# Side-chain replacements in a minibinder for Structural protein P5

The target is Structural protein P5.

Target sequence: MIPRGIRNNNPGNIRHGEKWQGLAKDQKDESFCTFETPEYGIRALCKIIKTYRNKYGLKTVKEIIDRFAPPVENDTKAYINHVANALDIEPTTEFDLNQDNLLILIKSIIKHENGIQPYSNETIIKGINMS

Starting binder sequence: SVEEYIKIFINPEKRKKYLAKYGLEEQIRILRELKELFLARLRELYKEKSKIEAAGGEAPYSWFDAKDKARFAYFATARLLEALEKAKAAQ

Co-folded model of the target and the binder:
Amino acid sequence: MIPRGIRNNNPGNIRHGEKWQGLAKDQKDESFCTFETPEYGIRALCKIIKTYRNKYGLKTVKEIIDRFAPPVENDTKAYINHVANALDIEPTTEFDLNQDNLLILIKSIIKHENGIQPYSNETIIKGINMS
Amino acid sequence: SVEEYIKIFINPEKRKKYLAKYGLEEQIRILRELKELFLARLRELYKEKSKIEAAGGEAPYSWFDAKDKARFAYFATARLLEALEKAKAAQ
Repeated sequence: MIPRGIRNNNPGNIRHGEKWQGLAKDQKDESFCTFETPEYGIRALCKIIKTYRNKYGLKTVKEIIDRFAPPVENDTKAYINHVANALDIEPTTEFDLNQDNLLILIKSIIKHENGIQPYSNETIIKGINMS
Repeated sequence: SVEEYIKIFINPEKRKKYLAKYGLEEQIRILRELKELFLARLRELYKEKSKIEAAGGEAPYSWFDAKDKARFAYFATARLLEALEKAKAAQ
């Protein structure tokens, strides 16, 4: 069985509501968006992360993941540590949303949320550059 | 069951229909209770995942499906509760 986020081209499991670029014409999932391509779903996830920084001032791994994940303390702590280790920074270090950092951050989120990260770096970078 | 509430609260129309039976004060009380119920379900799910991983396994697709739905129900409930509490405070 393919995970919901991967099946929907929506690896962030973004819910219906916002008018996202690249939404598929046929929205078969009643609760979660379906995008036409994985690049569009990744773009939407990237836009959410950029909104965290620009609107809420969230600049660290800890802050971003605390906002994105539900408050299940032990899982959230492990999640934060995994992402911070992948970026080779401390959870409380402010970091820039450049392409290299976004690639690592998005791969880590996709793996944590879906259980697999099936996308090539090229696919993820295209989604980042479209955001 | 919590699963029945999750099915309702991940569907905007079903959630609206369920809550329409109650006045504002009761809606707030219900949402506080459901928020905690959904959080407890998420904690339970993550304990299951931790046990599987400690035994050297990987969480199955069914775990991720259940987690996605509970996560949605939690955040939908939390956002609605916040909105209603703000509306009540503004009275």

All structures and outcomes here are computed predictions, and none has been confirmed by experiment.

## Phe75Leu

Phe75Leu on the binder is predicted to bind far worse than the parent sequence, meaning the best design so far. In binder helix 4, Phe75 rests against the target's Ala69 and Pro70. Leucine keeps Pro70 but trades Ala69 for Arg15, and binder Arg43 loses touch with target Val72. A broad aromatic face probably covers this loop better than a branched chain.

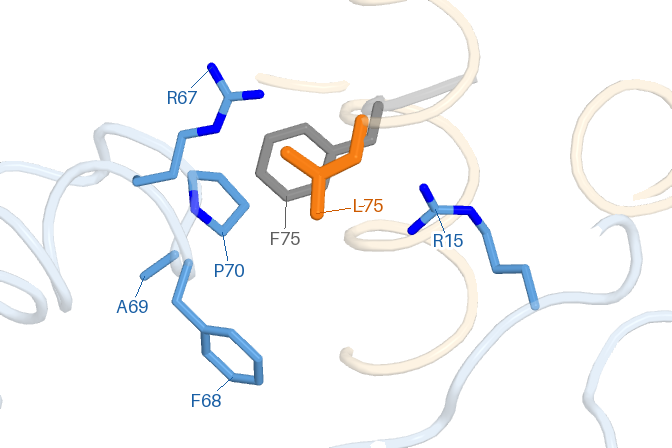
Phe75Leu near target Arg15, Ala69 and Pro70, with the old side chain gray, the new one orange and target residues blue. These views use one predicted model apiece and draw its polar contacts as dashes; the text follows the consensus of the predictions, so the two can differ.

## Tyr46Asn

With Tyr46Asn, predicted affinity falls sharply. Tyr46, in binder helix 3, lies against the target's Val72 and Asp75. The variant cannot be placed reliably on the target, which suggests that a short, polar amide is a poor substitute for the ring.

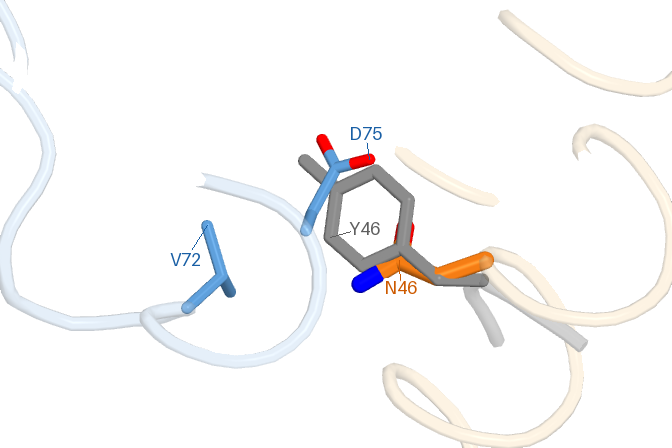
Tyr46Asn beside target Val72 and Asp75.

## Arg43Leu

I'd call Arg43Leu a heavy loser for predicted binding. Arg43, also in helix 3, leans on the target's Val72. Leucine might seem a natural partner for valine, yet no dependable bound structure emerges. Arginine's reach or charge may matter, but its contact with valine does not explain so large a loss.

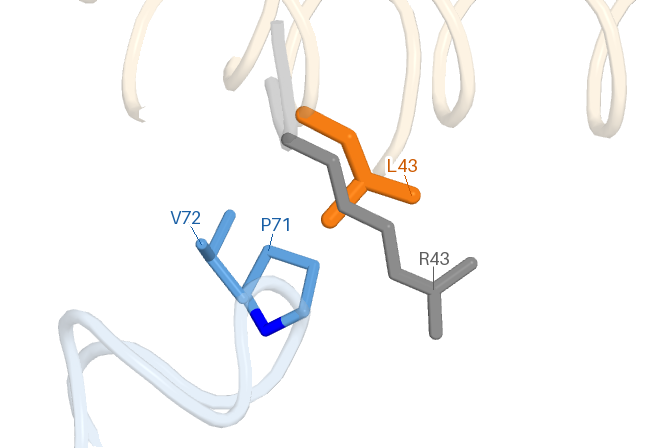
Arg43Leu with target Pro71 and Val72.

## Tyr61Ile

Upon Tyr61Ile, the complex is predicted to form about as readily as before. Tyr61, in helix 4, covers the target's Met1, Ile2 and Pro3 and hydrogen-bonds to its Arg7. Isoleucine keeps the nonpolar contacts without that bond, so the ring and hydroxyl appear dispensable. The parent sequence retains tyrosine.

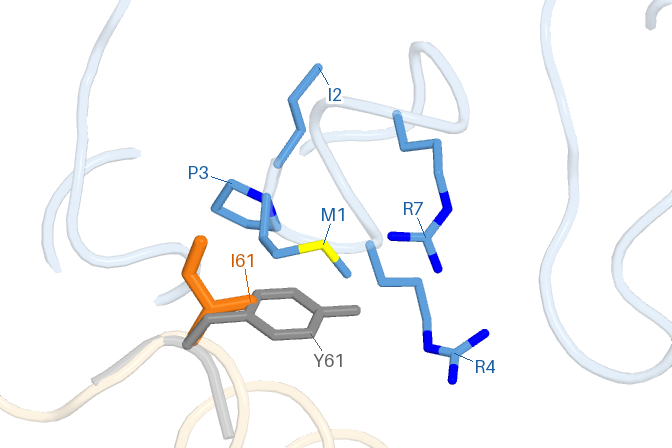
Tyr61Ile beside target Met1, Ile2, Pro3 and Arg7.

## Leu39Met

Under Leu39Met, the modelled interface becomes much weaker. Leu39, in helix 3, touches the target's Pro71, and methionine extends to Val72 as well. However, binder Arg43 loses that same valine, and binder Tyr74 loses target Pro70. The longer chain seems to gain its contact at its neighbours' expense.

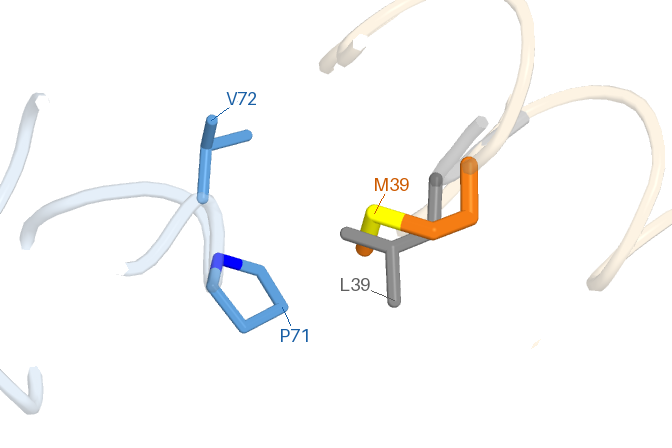
Leu39Met with target Pro71 and Val72.

## Tyr61Val

Versus the parent sequence, Tyr61Val is predicted to bind better. Valine still meets the target's Met1 and Pro3, while giving up Ile2 and the hydrogen bond to Arg7. A compact nonpolar group may fit this chain end more comfortably, although the contacts do not explain why valine gains where isoleucine does not. Val61 is carried forward.

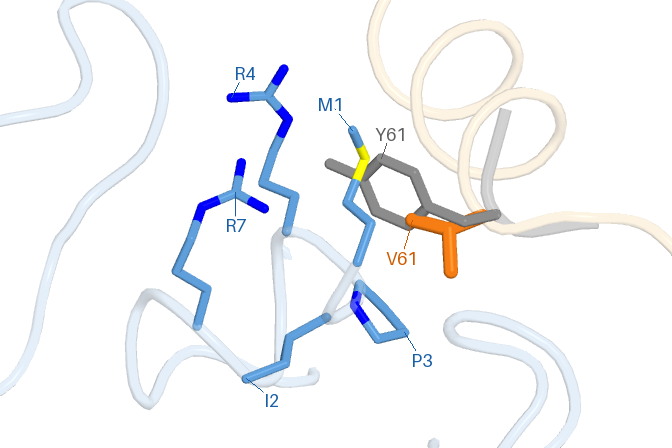
Tyr61Val beside target Met1, Ile2, Pro3 and Arg7.

## Lys67Met

For Lys67Met, the predicted call is far worse. Lys67, in helix 4, forms a salt bridge with the target's Glu113 and a hydrogen bond to its backbone. Methionine has a similar shape but can supply neither, and the binder's placement becomes uncertain. The charged tip is probably an anchor.

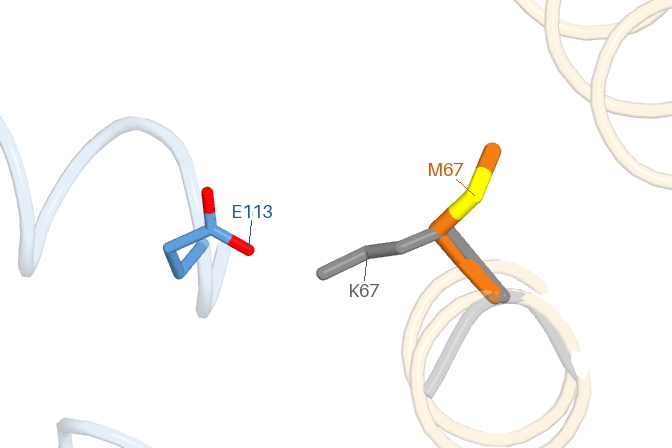
Lys67Met near target Glu113, with the variant laid onto the earlier design's pose.

## Ile10Asp

Ile10Asp greatly decreases computed affinity. Ile10, in helix 1, nestles against the target's Ser31 and makes a backbone hydrogen bond with it. No trustworthy complex is obtained with aspartate. Since the backbone groups remain, the likely problem is a charge where a nonpolar side chain sat, perhaps also unsettling the binder's fold.

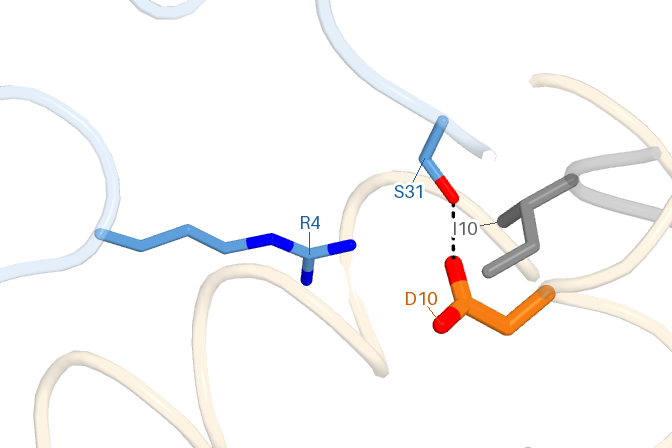
Ile10Asp with target Arg4 and Ser31.

## Asp68Leu

I'd expect Asp68Leu to be a major loser for binding. Asp68, in helix 4, hydrogen-bonds to the target's Asn13, despite lying near the like-charged Glu113. Leucine removes that repulsion and touches target Asn13 and Phe32, but cannot make the bond.

New polar contacts appear elsewhere, yet binder Leu42 and Tyr74 lose target Pro70, and binder Lys67 loses its backbone bond to Glu113. The small polar residue may help keep the whole face aligned.

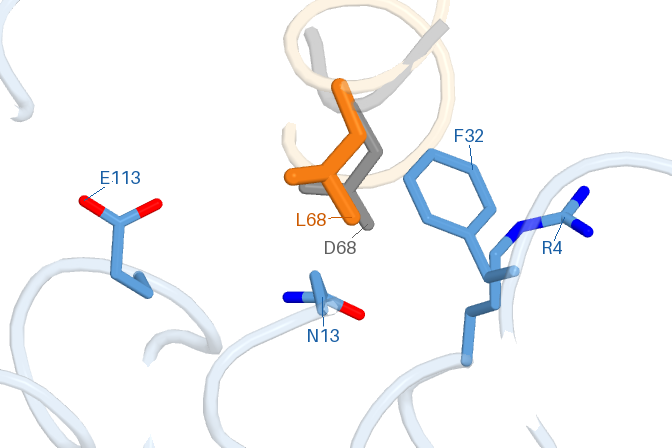
Asp68Leu among target Arg4, Asn13, Phe32 and Glu113.

## Asp65Glu

With Asp65Glu, the modelled complex forms less readily. Asp65, in helix 4, makes a salt bridge with the target's Arg4. Glutamate keeps it and adds another to target Arg7, so the contacts alone do not account for the decline. One possibility is that the longer, more flexible chain costs more to hold in place.

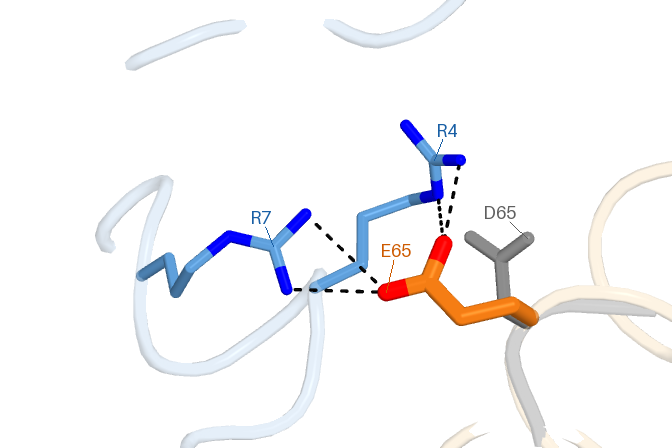
Asp65Glu facing target Arg4 and Arg7.

## Phe72Leu

Phe72Leu is expected to strengthen the interface. At this helix 4 position, both side chains contact the target's Arg15, Ser31 and Phe32. With the partners unchanged, the gain may come from easier accommodation of a less bulky group. Leu72 joins Val61 in the parent sequence.

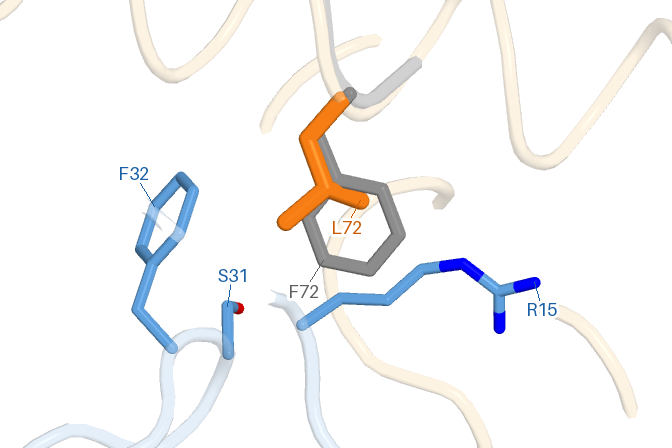
Phe72Leu against target Arg15, Ser31 and Phe32.

## Leu72His

Against the updated parent sequence, Leu72His is predicted to bind far worse. Histidine stays against the target's Arg15 and Phe32 and adds a hydrogen bond to Arg15, but loses Ser31. Binder Arg71 also ends up near the like-charged Arg15. A polar ring may be awkward to bury here, even with a bonding partner.

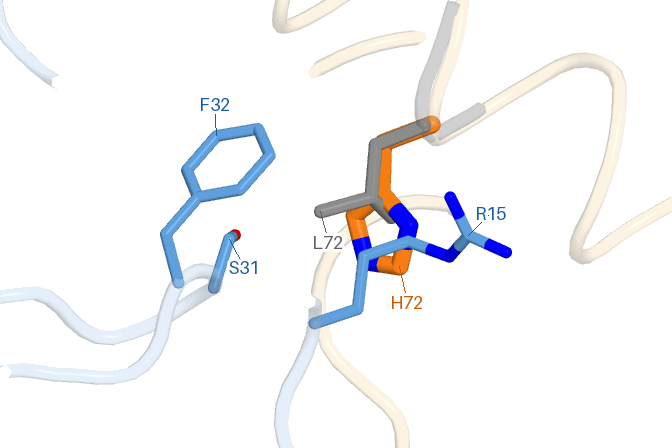
Leu72His against target Arg15, Ser31 and Phe32.

## Arg71Gln

The prediction for Arg71Gln is far worse binding. Arg71, in helix 4, hydrogen-bonds to the backbone of target Phe68 and lies along Phe68 and Pro70. Glutamine retains only Pro70. Farther away, binder Ile10 loses its bond to target Ser31, and binder Leu72 and Arg43 also lose contacts. Arginine's long reach to the backbone probably steadies the complex.

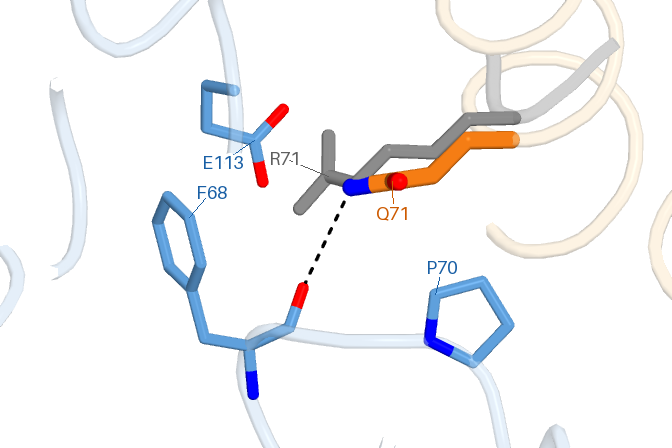
Arg71Gln near target Phe68, Pro70 and Glu113.

## Arg79Glu

Arg79Glu raises predicted affinity. Arg79, in helix 4, sits against the target's Arg15, putting positive charges together. Glutamate turns this repulsion into a salt bridge, the likely source of the gain, and binder Asp68 picks up contact with target Phe32. Glu79 enters the parent sequence.

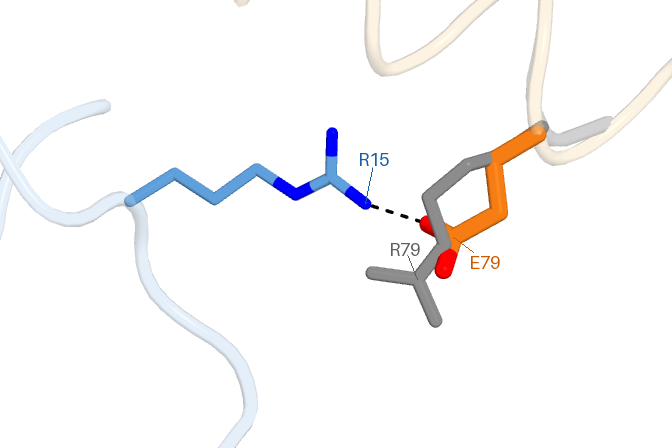
Arg79Glu facing target Arg15.

## Arg71Gln with Glu79 present

I'd call Arg71Gln a predicted loser in this setting too, though by less. Glutamine keeps the target's Pro70 and finds a hydrogen bond to its Glu113, while binder Asp68 gains a salt bridge with target Arg4. These apparently fail to make up for the bond to the target's Phe68 backbone, which is lost again.

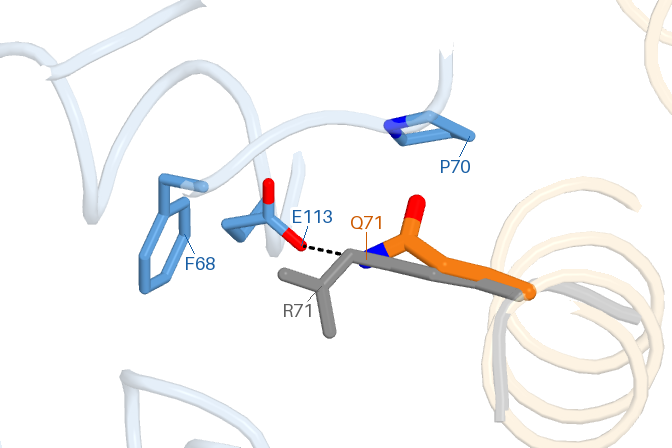
Arg71Gln in the Glu79 design, near target Phe68, Pro70 and Glu113.

## Glu79Asp

Upon Glu79Asp, the complex is expected to form about as readily. The shorter acid preserves the salt bridge with the target's Arg15, suggesting that charge matters more than length here. The parent sequence keeps glutamate.

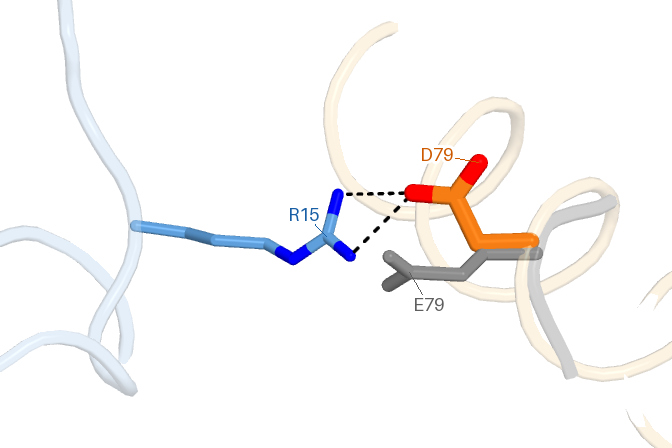
Glu79Asp facing target Arg15.

## Leu72Gly

Under Leu72Gly, the predicted interface is neither appreciably stronger nor weaker. Glycine gives up the target's Ser31 and Phe32 and only grazes Arg15. Binder Ile10 and Asn11 lose hydrogen bonds to target Ser31 and Glu30, respectively. In exchange, Ile10 reaches target Phe32, and binder Arg43 forms a salt bridge with target Glu73.

These shifts may offset one another. They also suggest that histidine's penalty comes more from what it introduces than from losing leucine. Leu72 stays.

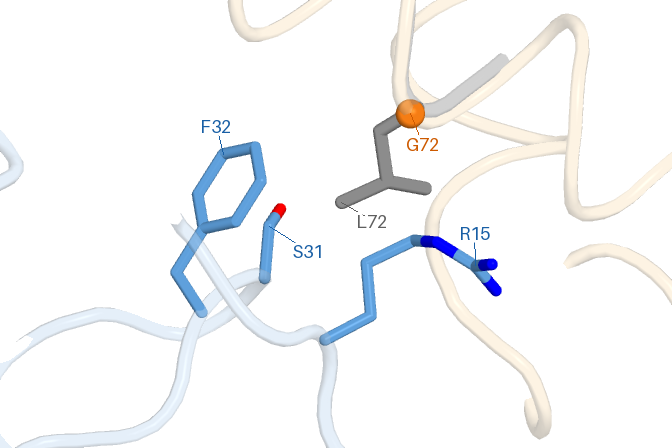
Leu72Gly near target Arg15, Ser31 and Phe32.

## The resulting design

The best design combines Tyr61Val, Phe72Leu and Arg79Glu. It is predicted to bind far better than the starting sequence, with a confidently modelled interface.

Final binder sequence: SVEEYIKIFINPEKRKKYLAKYGLEEQIRILRELKELFLARLRELYKEKSKIEAAGGEAPVSWFDAKDKARLAYFATAELLEALEKAKAAQ

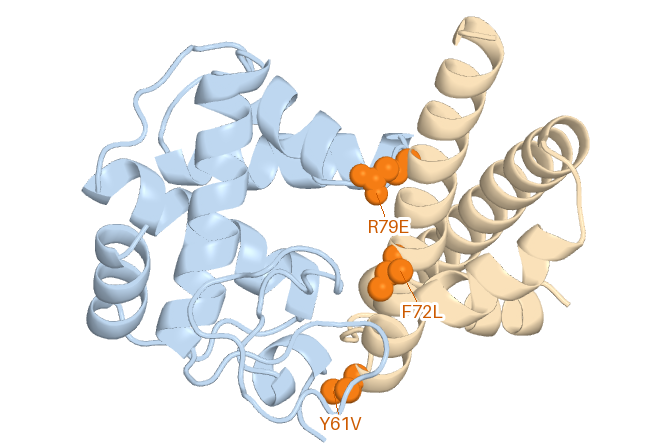
The whole final complex, with the target pale blue, the binder pale orange and the side chains of Tyr61Val, Phe72Leu and Arg79Glu as orange spheres.

## What the predictions favor

The target's stretch from Phe68 to Asp75 favors close coverage by binder Leu39, Arg43, Tyr46 and Phe75, with Arg71 reaching its backbone. Every replacement tried at these positions lowers predicted binding, as does putting an acid in place of the nonpolar Ile10 beside target Ser31. Binder Leu42, Phe64 and Tyr74 also line the interface but remain untested.

The polar sites favor specific partners on the binder: Lys67 for target Glu113, Asp68 for target Asn13, the short Asp65 for target Arg4, and either acid at position 79 for target Arg15. Aromatic bulk appears unnecessary at binder positions 61 and 72, where valine and leucine improve the predictions.

The predictions argue against a positive charge at position 79, histidine at 72, and nonpolar substitutes at 67 or 68. They also caution against choosing a side chain just for an added contact, since several variants gain one and still fare worse.